# Redesigning a nanobody against an archaeal MJ1316 domain

The target is the MJ1316 RNA cyclic group end recognition domain-containing protein from unclassified Candidatus Bathyarchaeota.

Target sequence: MQTIDEYFKKIQEIIANSRIVASTKIEYTKVLEHEGYMQGTLTLIDGSELRILEYTSISRGKPTVLRYRFQWQTAEELIARWNNAPHHPEVESFPHHKHVKGEDKPKPSRVTSLISVLKEIEAEILSKG

Starting nanobody, numbered sequentially along the chain: QVQLVESGGGLVQAGGSLRLSCTASGYTSGFVRMAWYRQAPGKERELVAAILLDGGPYYADSVKGRFTISRDNTKNTVSLQMDSLKPEDTAVYYCNAIYIGDDSFPAENFWGQGTQVTVSS

In silico complex, binder last:
């Protein structure tokens, strides 16, 4: 993987093959040949919504997500939010952390990208079905 | 509400030097990329140099070795030291910054008003 356009194409393929994504509205922005960001909204099959922002750089064929925010919500309320802003040094996974509805403190998170957050949400949605 | 304020442009003879500076007002952190672009009359705007939050500097081939980009760790200020200037470097130079706030969507892309650099032969 050499370019941000190749990365965005991979993301689009993952979304198209996702078991839980019903529709999308995503803007892809190329900043450099190897760097860019995407932002927008995914509508999920349970009627919930995932709002996304991911800023990514490609180095030595490997994508590195530098900054992200993923917010999973219903029309009425937040379900969870994942972020890597460096404001919670107390969390084991720093800077990666998760905020869950009804909980005051951030939690550790293994999410680092849109790819990983979709896997986590898919597991959650399909376990209820 | 965020403003990028450029300074340091002017007229200089070929072989000379200039230092451009750009300060972002209104935010204290959250800029993931700060960059300089330039545009000569009748040409497309082109990237000159950039600094990522976690990455090293990037330079266009036409300026590599002559220009040095730096960022002040305590301020939202980016500078461009331009040495060995050539008439081909004559352009309006624009500061650019990409902001991703801690709790906000969407990402915000800011541009300065530009500062003229003129290199006479």
């Amino acid at each position: 993987m050499q370019t941000i356009d190749e990365y965005f194409k991979k993301i689009q393929e993952i979304i198209a093959n996702s078991r839980i994504v019903a529709s999308t509205k995503i803007e892809y922005t190329k900043v450099l040949e190897h760097e860019g960001y995407m932002q927008g909204t995914l509508t999920l099959i349970d009627g919930s919504e995932l709002r996304i922002l991911e800023y990514t750089s490609i180095s030595r064929g490997k994508p590195t997500v530098l900054r992200y925010r993923f917010q999973w919500q219903t029309a009425e309320e937040l379900i969870a939010r994942w972020n890597n802003a460096p404001h919670h040094p107390e969390v084991e996974s720093f800077p990666h952390h998760k905020h869950v509805k009804g909980e005051d403190k951030p939690k550790p998170s293994r999410v680092t990208s849109l790819i990983s957050v979709l896997k986590e949400i898919e597991a959650e949605i399909l376990s209820k079905g | 509400q965020v403003q990028l304020v450029e300074s340091g442009g002017g007229l200089v003879q070929a072989g000379g030097s200039l230092r451009l500076s750009c300060t972002a007002s209104g935010y204290t952190s959250g800029f993931v990329r700060m960059a300089w672009y330039r545009q000569a009359p009748g040409k497309e705007r082109e990237l000159v140099a950039a600094i990522l939050l976690d990455g090293g500097p990037y330079y266009a081939d036409s300026v590599k070795g002559r220009f040095t980009i730096s960022r002040d760790n305590t301020k939202n200020t980016v500078s461009l030291q331009m040495d060995s200037l050539k008439p081909e470097d004559t352009a309006v130079y624009y500061c650019n910054a990409i902001y991703i706030g801690d709790d906000s969507f969407p990402a915000e892309n800011f541009w300065g008003q530009g500062t003229q650099v003129t290199v006479s032969s």

Every structure and outcome here is a computed prediction, with no experimental confirmation.

## Round 1

A quick pass on Asp54 to Glu with Ala107 to Gln: the pair seems to hurt predicted binding badly. In the parent, Asp54 in CDR2 grazes target Leu66, while Ala107 in CDR3 rests on target Tyr37 and makes a backbone hydrogen bond to Gln39. The variant cannot be placed reliably on the target, so its contacts offer no explanation. The parent stays.

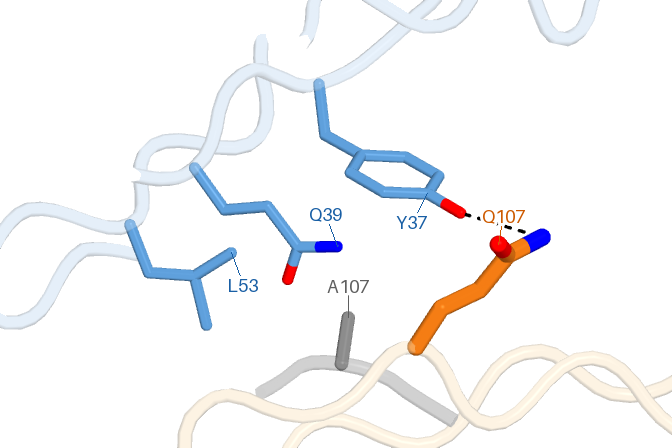
Ala107 to Gln, with the old side chain in gray, the new one in orange, and target Tyr37, Gln39 and Leu53 in blue. Dashes in these pictures mark polar contacts in a single prediction; a bond that most other predictions lack is treated as absent in the text.

## Round 2

Consider Tyr58 to Trp with Ala107 to Glu. Relative to the parent, predicted affinity is sharply lowered. Tyr58 in CDR2 originally lies against target Leu32, but this variant also has no trustworthy placement and is dropped. Both setbacks put a longer polar side chain at 107, which may fit poorly against the target's Tyr37 ring.

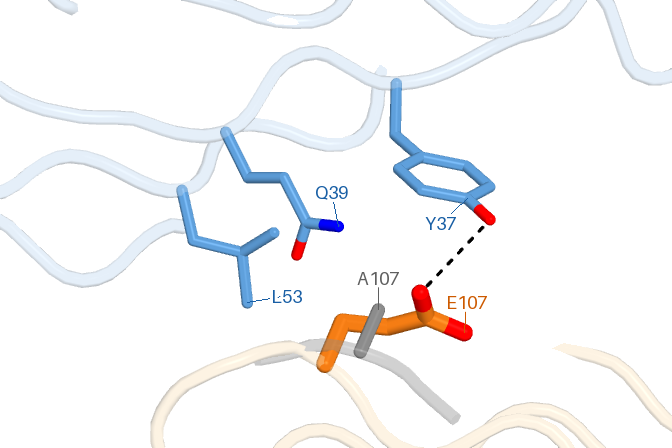
Ala107 to Glu beside target Tyr37, Gln39 and Leu53.

## Round 3

Gly30 to Ser with Leu52 to Asn: a better predicted binder. Leu52 in CDR2 presses against target Glu35 and Leu66. Asn keeps the Leu66 contact and hydrogen-bonds to Glu35, plausibly suiting a carboxylate better than a hydrocarbon does. Ser30 in CDR1 only brushes target Arg67, though it may contribute.

Elsewhere, binder Asp54 settles onto Leu66, while binder Arg33 loses its salt bridge to Glu35 and Ile100 its backbone bond to Arg67. Both changes carry forward.

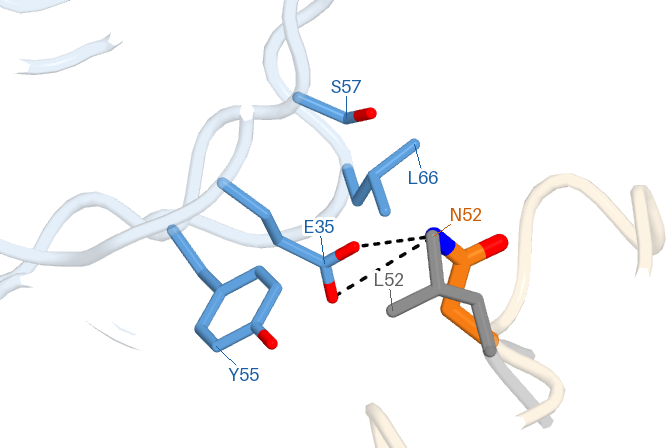
Leu52 to Asn among target Glu35, Tyr55, Ser57 and Leu66.

## Round 4

Ser29 to Thr with Asn52 to Tyr seems to hurt modelled binding. Ser29 in CDR1 makes a backbone hydrogen bond to target Arg67 and touches Pro86, whereas Thr has no lasting contact. Tyr52 still hydrogen-bonds to target Glu35, and binder Arg33 regains its salt bridge, but packing on target Leu66 and Arg67 thins. The ring may be too bulky here. Neither change is kept.

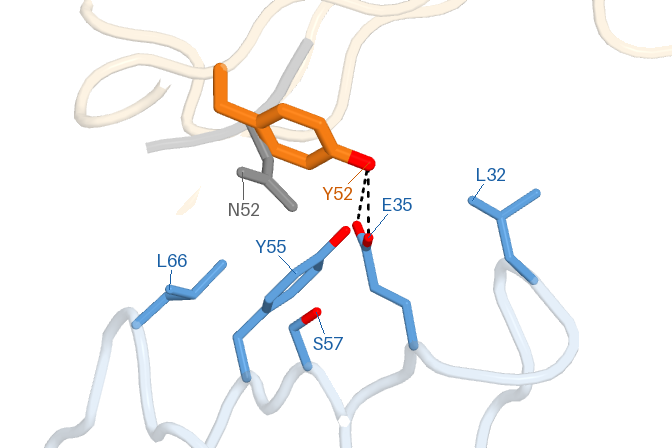
Asn52 to Tyr among target Leu32, Glu35, Tyr55, Ser57 and Leu66.

## Round 5

Consider Ser29 to Asn with Arg33 to Gly, both in CDR1. Predicted affinity is about level with the parent, which stays. Asn29 gives up serine's contacts and just reaches target His87, while Gly33 loses arginine's packing on target Val31. New contacts may compensate: binder Ala50, Ile98 and Ala107 meet target Leu32, Tyr37 and Leu53, respectively.

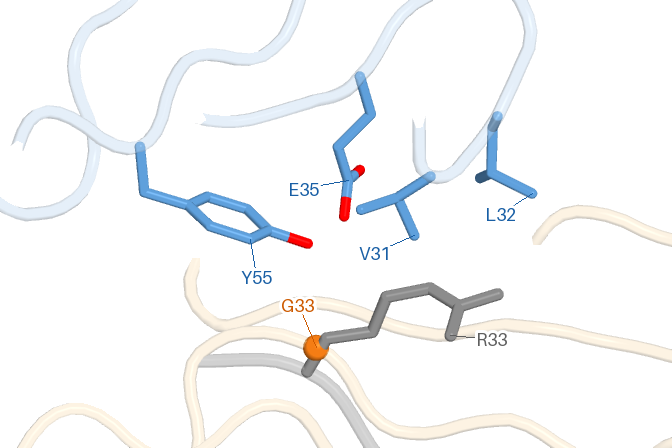
Arg33 to Gly near target Val31, Leu32, Glu35 and Tyr55.

## Round 6

Ser29 to Thr with Leu53 to Val: a worse predicted binder. Val53 in CDR2 sits against target Leu66, which leucine only skims, and binder Arg33 recovers its salt bridge. Thr29 again loses target Arg67 and Pro86. Asn29 lost them too without an overall penalty, so the contacts do not fully explain the decline. The parent stands.

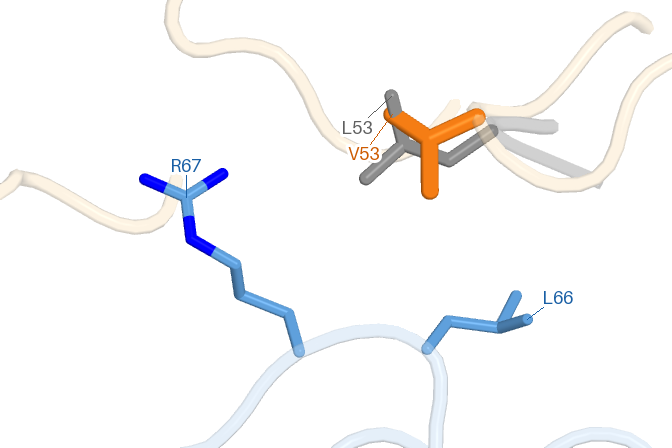
Binder Leu53 to Val beside target Leu66 and Arg67.

## Round 7

A quick pass on Arg33 to His with Asp54 to Gly: the pair seems to help predicted binding. His33 keeps the contact with target Val31, adds Leu32, and hydrogen-bonds to Glu35 and Tyr55. Its compact, polar ring appears to suit this mixed surface. Gly54 surrenders most of the contact with target Leu66, making histidine the likelier contributor, although neither is tested alone. Both enter the parent.

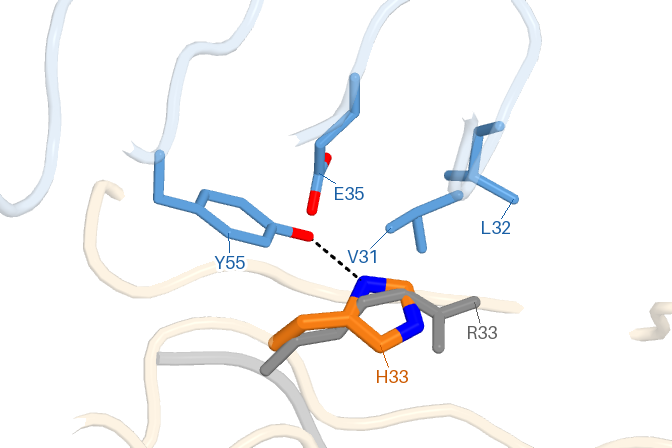
Arg33 to His among target Val31, Leu32, Glu35 and Tyr55.

## Round 8

Consider Leu53 to Met with Ala107 to Phe. Predicted affinity falls. Met53 gains packing on target Leu66, and Phe107 keeps its backbone bond while spreading over target Tyr37, Gln39, Leu53, Glu54 and Tyr55. Binder Ile100, however, loses Tyr55. The large ring may displace useful packing even as it adds its own. Both changes are discarded.

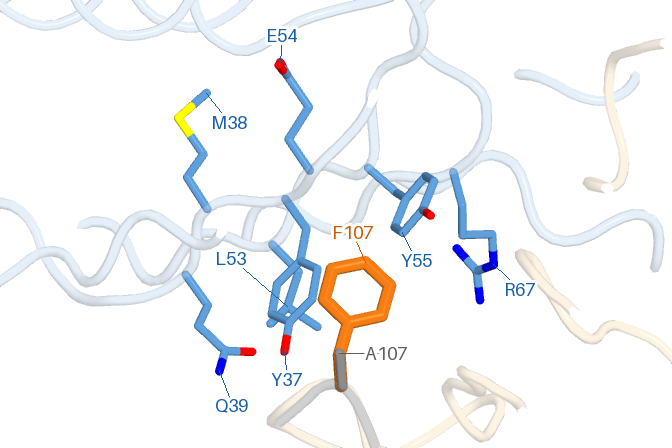
Ala107 to Phe with target residues including Tyr37, Gln39, Leu53, Glu54 and Tyr55.

## Round 9

Tyr58 to Asp with Ser104 to Thr: essentially no change in predicted binding. Asp58 trades packing on target Leu32 for a hydrogen bond to His34, but its negative charge lies near target Glu35, perhaps cancelling the gain. In CDR3, Thr104 skims target Leu53 and Arg69 just as serine does. The parent is retained.

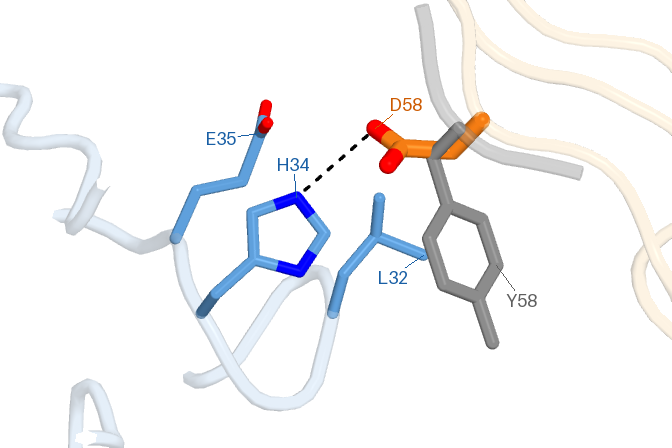
Tyr58 to Asp near target Leu32, His34 and Glu35.

## Round 10

Gly54 to Glu with Ser104 to Tyr seems neutral for predicted binding, and neither is adopted. Glu54 restores packing on target Leu66, while Tyr104 hardly reaches target Arg69. Tolerance of Glu54, albeit in a different parent, points toward Gln107 as the trouble in round 1.

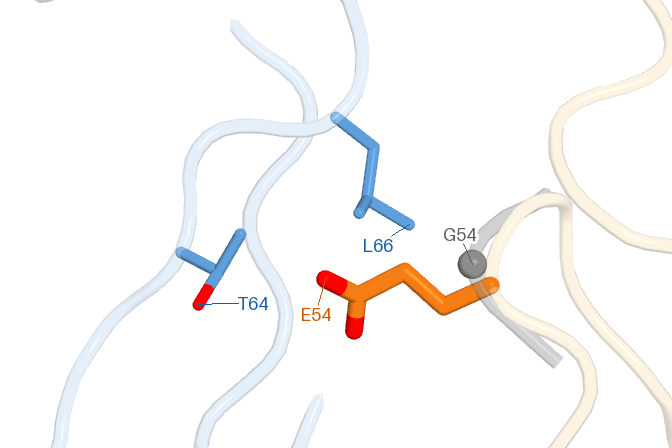
Gly54 to Glu beside target Thr64 and Leu66.

## Round 11

Consider Gly101 to Ala with Ala107 to Pro, both in CDR3. Predicted affinity is neither clearly raised nor lowered. Ala101 loses glycine's backbone bond to target Arg69. Pro107, which has no backbone NH, loses the bond to target Gln39 but keeps Tyr37 and adds Leu53. Nonpolar packing may offset the lost bonds. The parent stays.

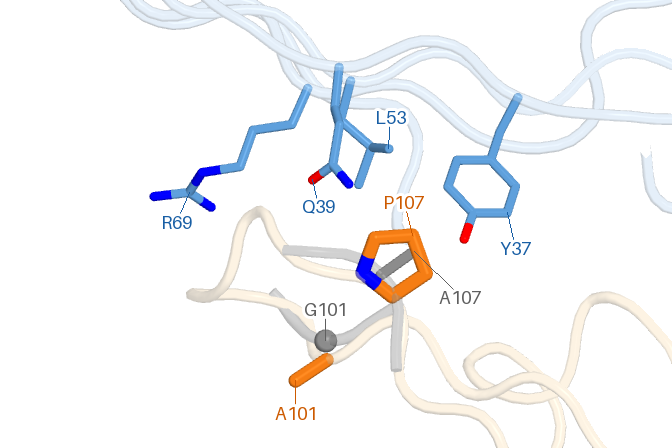
Ala107 to Pro and Gly101 to Ala with target Tyr37, Gln39, Leu53 and Arg69.

## Round 12

Val32 to Ile with Phe105 to Met: a weaker binder in the prediction. In CDR1, Ile32 keeps target Tyr55 but exchanges Arg67 for Leu66. In CDR3, Phe105 nestles against target Arg51, Ile52, Arg69 and Gln71, whereas Met makes only glancing contacts. A flexible chain probably cannot replace that broad ring, though Ile32 may share the blame. Both are dropped.

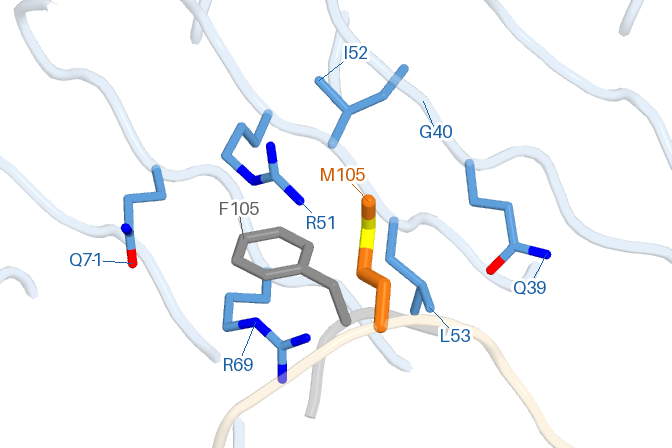
Phe105 to Met with target residues including Arg51, Ile52, Arg69 and Gln71.

## Round 13

A quick pass on Ser29 to Thr with Gly54 to Val: predicted binding seems unaffected. Ser29 only grazes target Arg67 in this parent, so Thr may have little to lose by drifting out of contact. Val54 leans on target Leu66, like Glu54, without evident benefit. Neither carries forward.

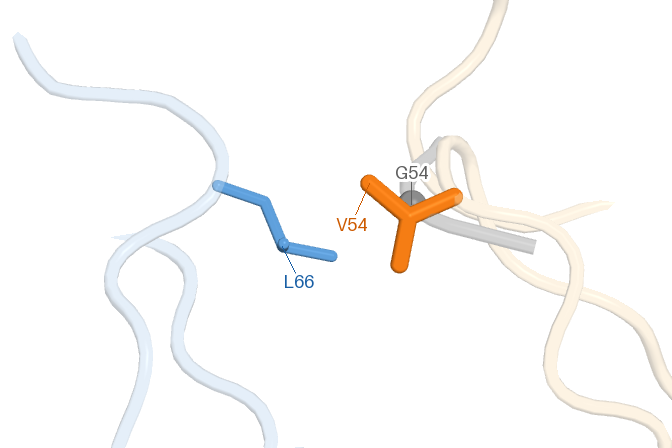
Gly54 to Val beside target Leu66.

## Round 14

Consider Pro106 to Glu with Ala107 to Pro. Relative to the parent, predicted affinity is raised. Pro106 scarcely meets target Gln39, but Glu106 hydrogen-bonds to it, and binder Phe105 adds a backbone bond there. Pro107 again trades its Gln39 bond for packing on target Leu53 alongside Tyr37. Unlike in round 11, its neighbors replace the lost bond, which suggests the changes cooperate. Both are kept.

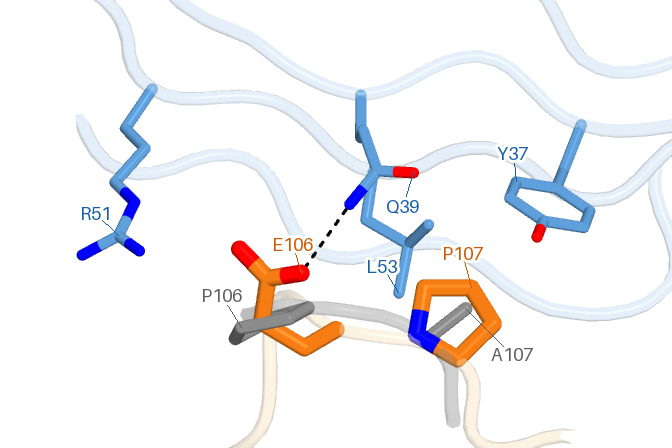
Pro106 to Glu and Ala107 to Pro with target Tyr37, Gln39, Arg51 and Leu53.

## Round 15

Leu53 to Ile with Tyr99 to Ala: no real change in expected binding. Ile53 firms up the contact with target Leu66, while position 99 in CDR3 has no consistent partner with either side chain. Extra packing on Leu66 again seems to offer little, and the parent remains.

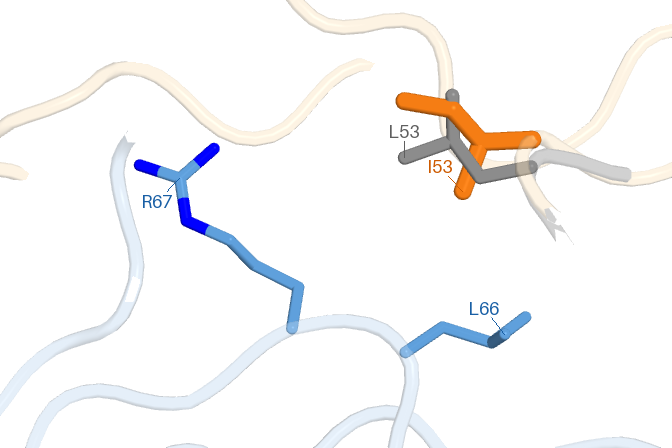
Binder Leu53 to Ile beside target Leu66 and Arg67.

## Round 16

Ile98 to Leu with Ile100 to Pro, both in CDR3, seems to hurt predicted binding. Leu98 shifts from target Val31 to Tyr37 and Tyr55. Pro100 still touches target Arg67 but loses the backbone bond to it, along with packing on target Leu53 and Tyr55.

Binder Tyr58 regains target Leu32, while binder Asn52 and Asp102 lose packing on target Glu35 and Ala85, respectively. Proline's short reach and missing NH are plausible causes, though Leu98 may matter too. Neither is kept.

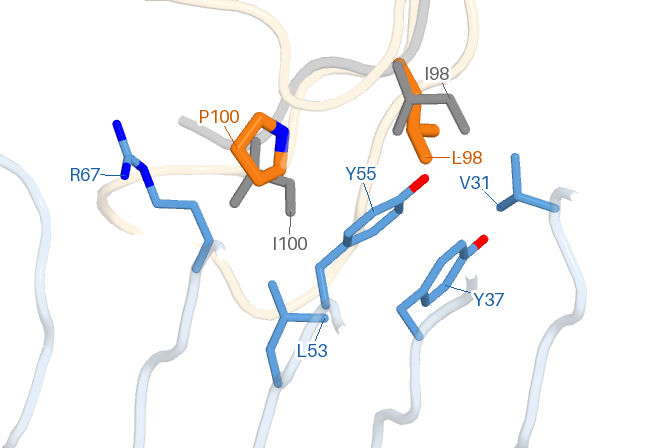
Ile98 to Leu and Ile100 to Pro with target Val31, Tyr37, Leu53, Tyr55 and Arg67.

## What this target wants

The best design comes from round 14 and is predicted to bind far better than the start, with a confidently modelled interface. It carries Gly30 to Ser, Arg33 to His, Leu52 to Asn, Asp54 to Gly, Pro106 to Glu and Ala107 to Pro.

Final sequence: QVQLVESGGGLVQAGGSLRLSCTASGYTSSFVHMAWYRQAPGKERELVAAINLGGGPYYADSVKGRFTISRDNTKNTVSLQMDSLKPEDTAVYYCNAIYIGDDSFEPENFWGQGTQVTVSS

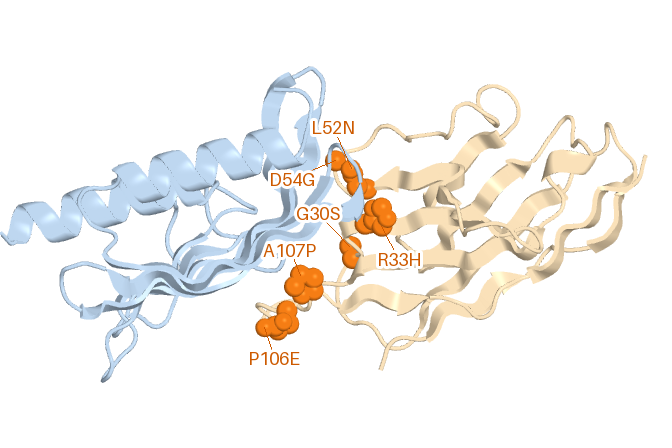
The final complex, with the target in pale blue, the binder in pale orange and the changed side chains as orange spheres.

The predictions favor a CDR3 that lays nonpolar side chains across the target's strands: Ile98 on Val31, Ile100 on Leu53, Tyr55 and Arg67, aromatic Phe105 by Arg51 and Arg69, and compact Pro107 on Tyr37 and Leu53. Polar contacts surround them, with binder Glu106 bonding to target Gln39, and the Asp102 backbone and Asp103 side chain engaging target Arg69.

In the other loops, they favor modestly sized hydrogen-bonding residues, His33 and Asn52, facing target Glu35. Binder Val32 and framework Leu47 add packing on target Tyr55 and Leu32, respectively. Binder positions 54, 99 and 104 appear permissive.

Because the changes come in pairs, individual effects remain inferences. The predictions argue most strongly against long polar side chains at binder position 107, and also against bulky rings at 52 or 107, proline at 100, and giving up the ring at 105.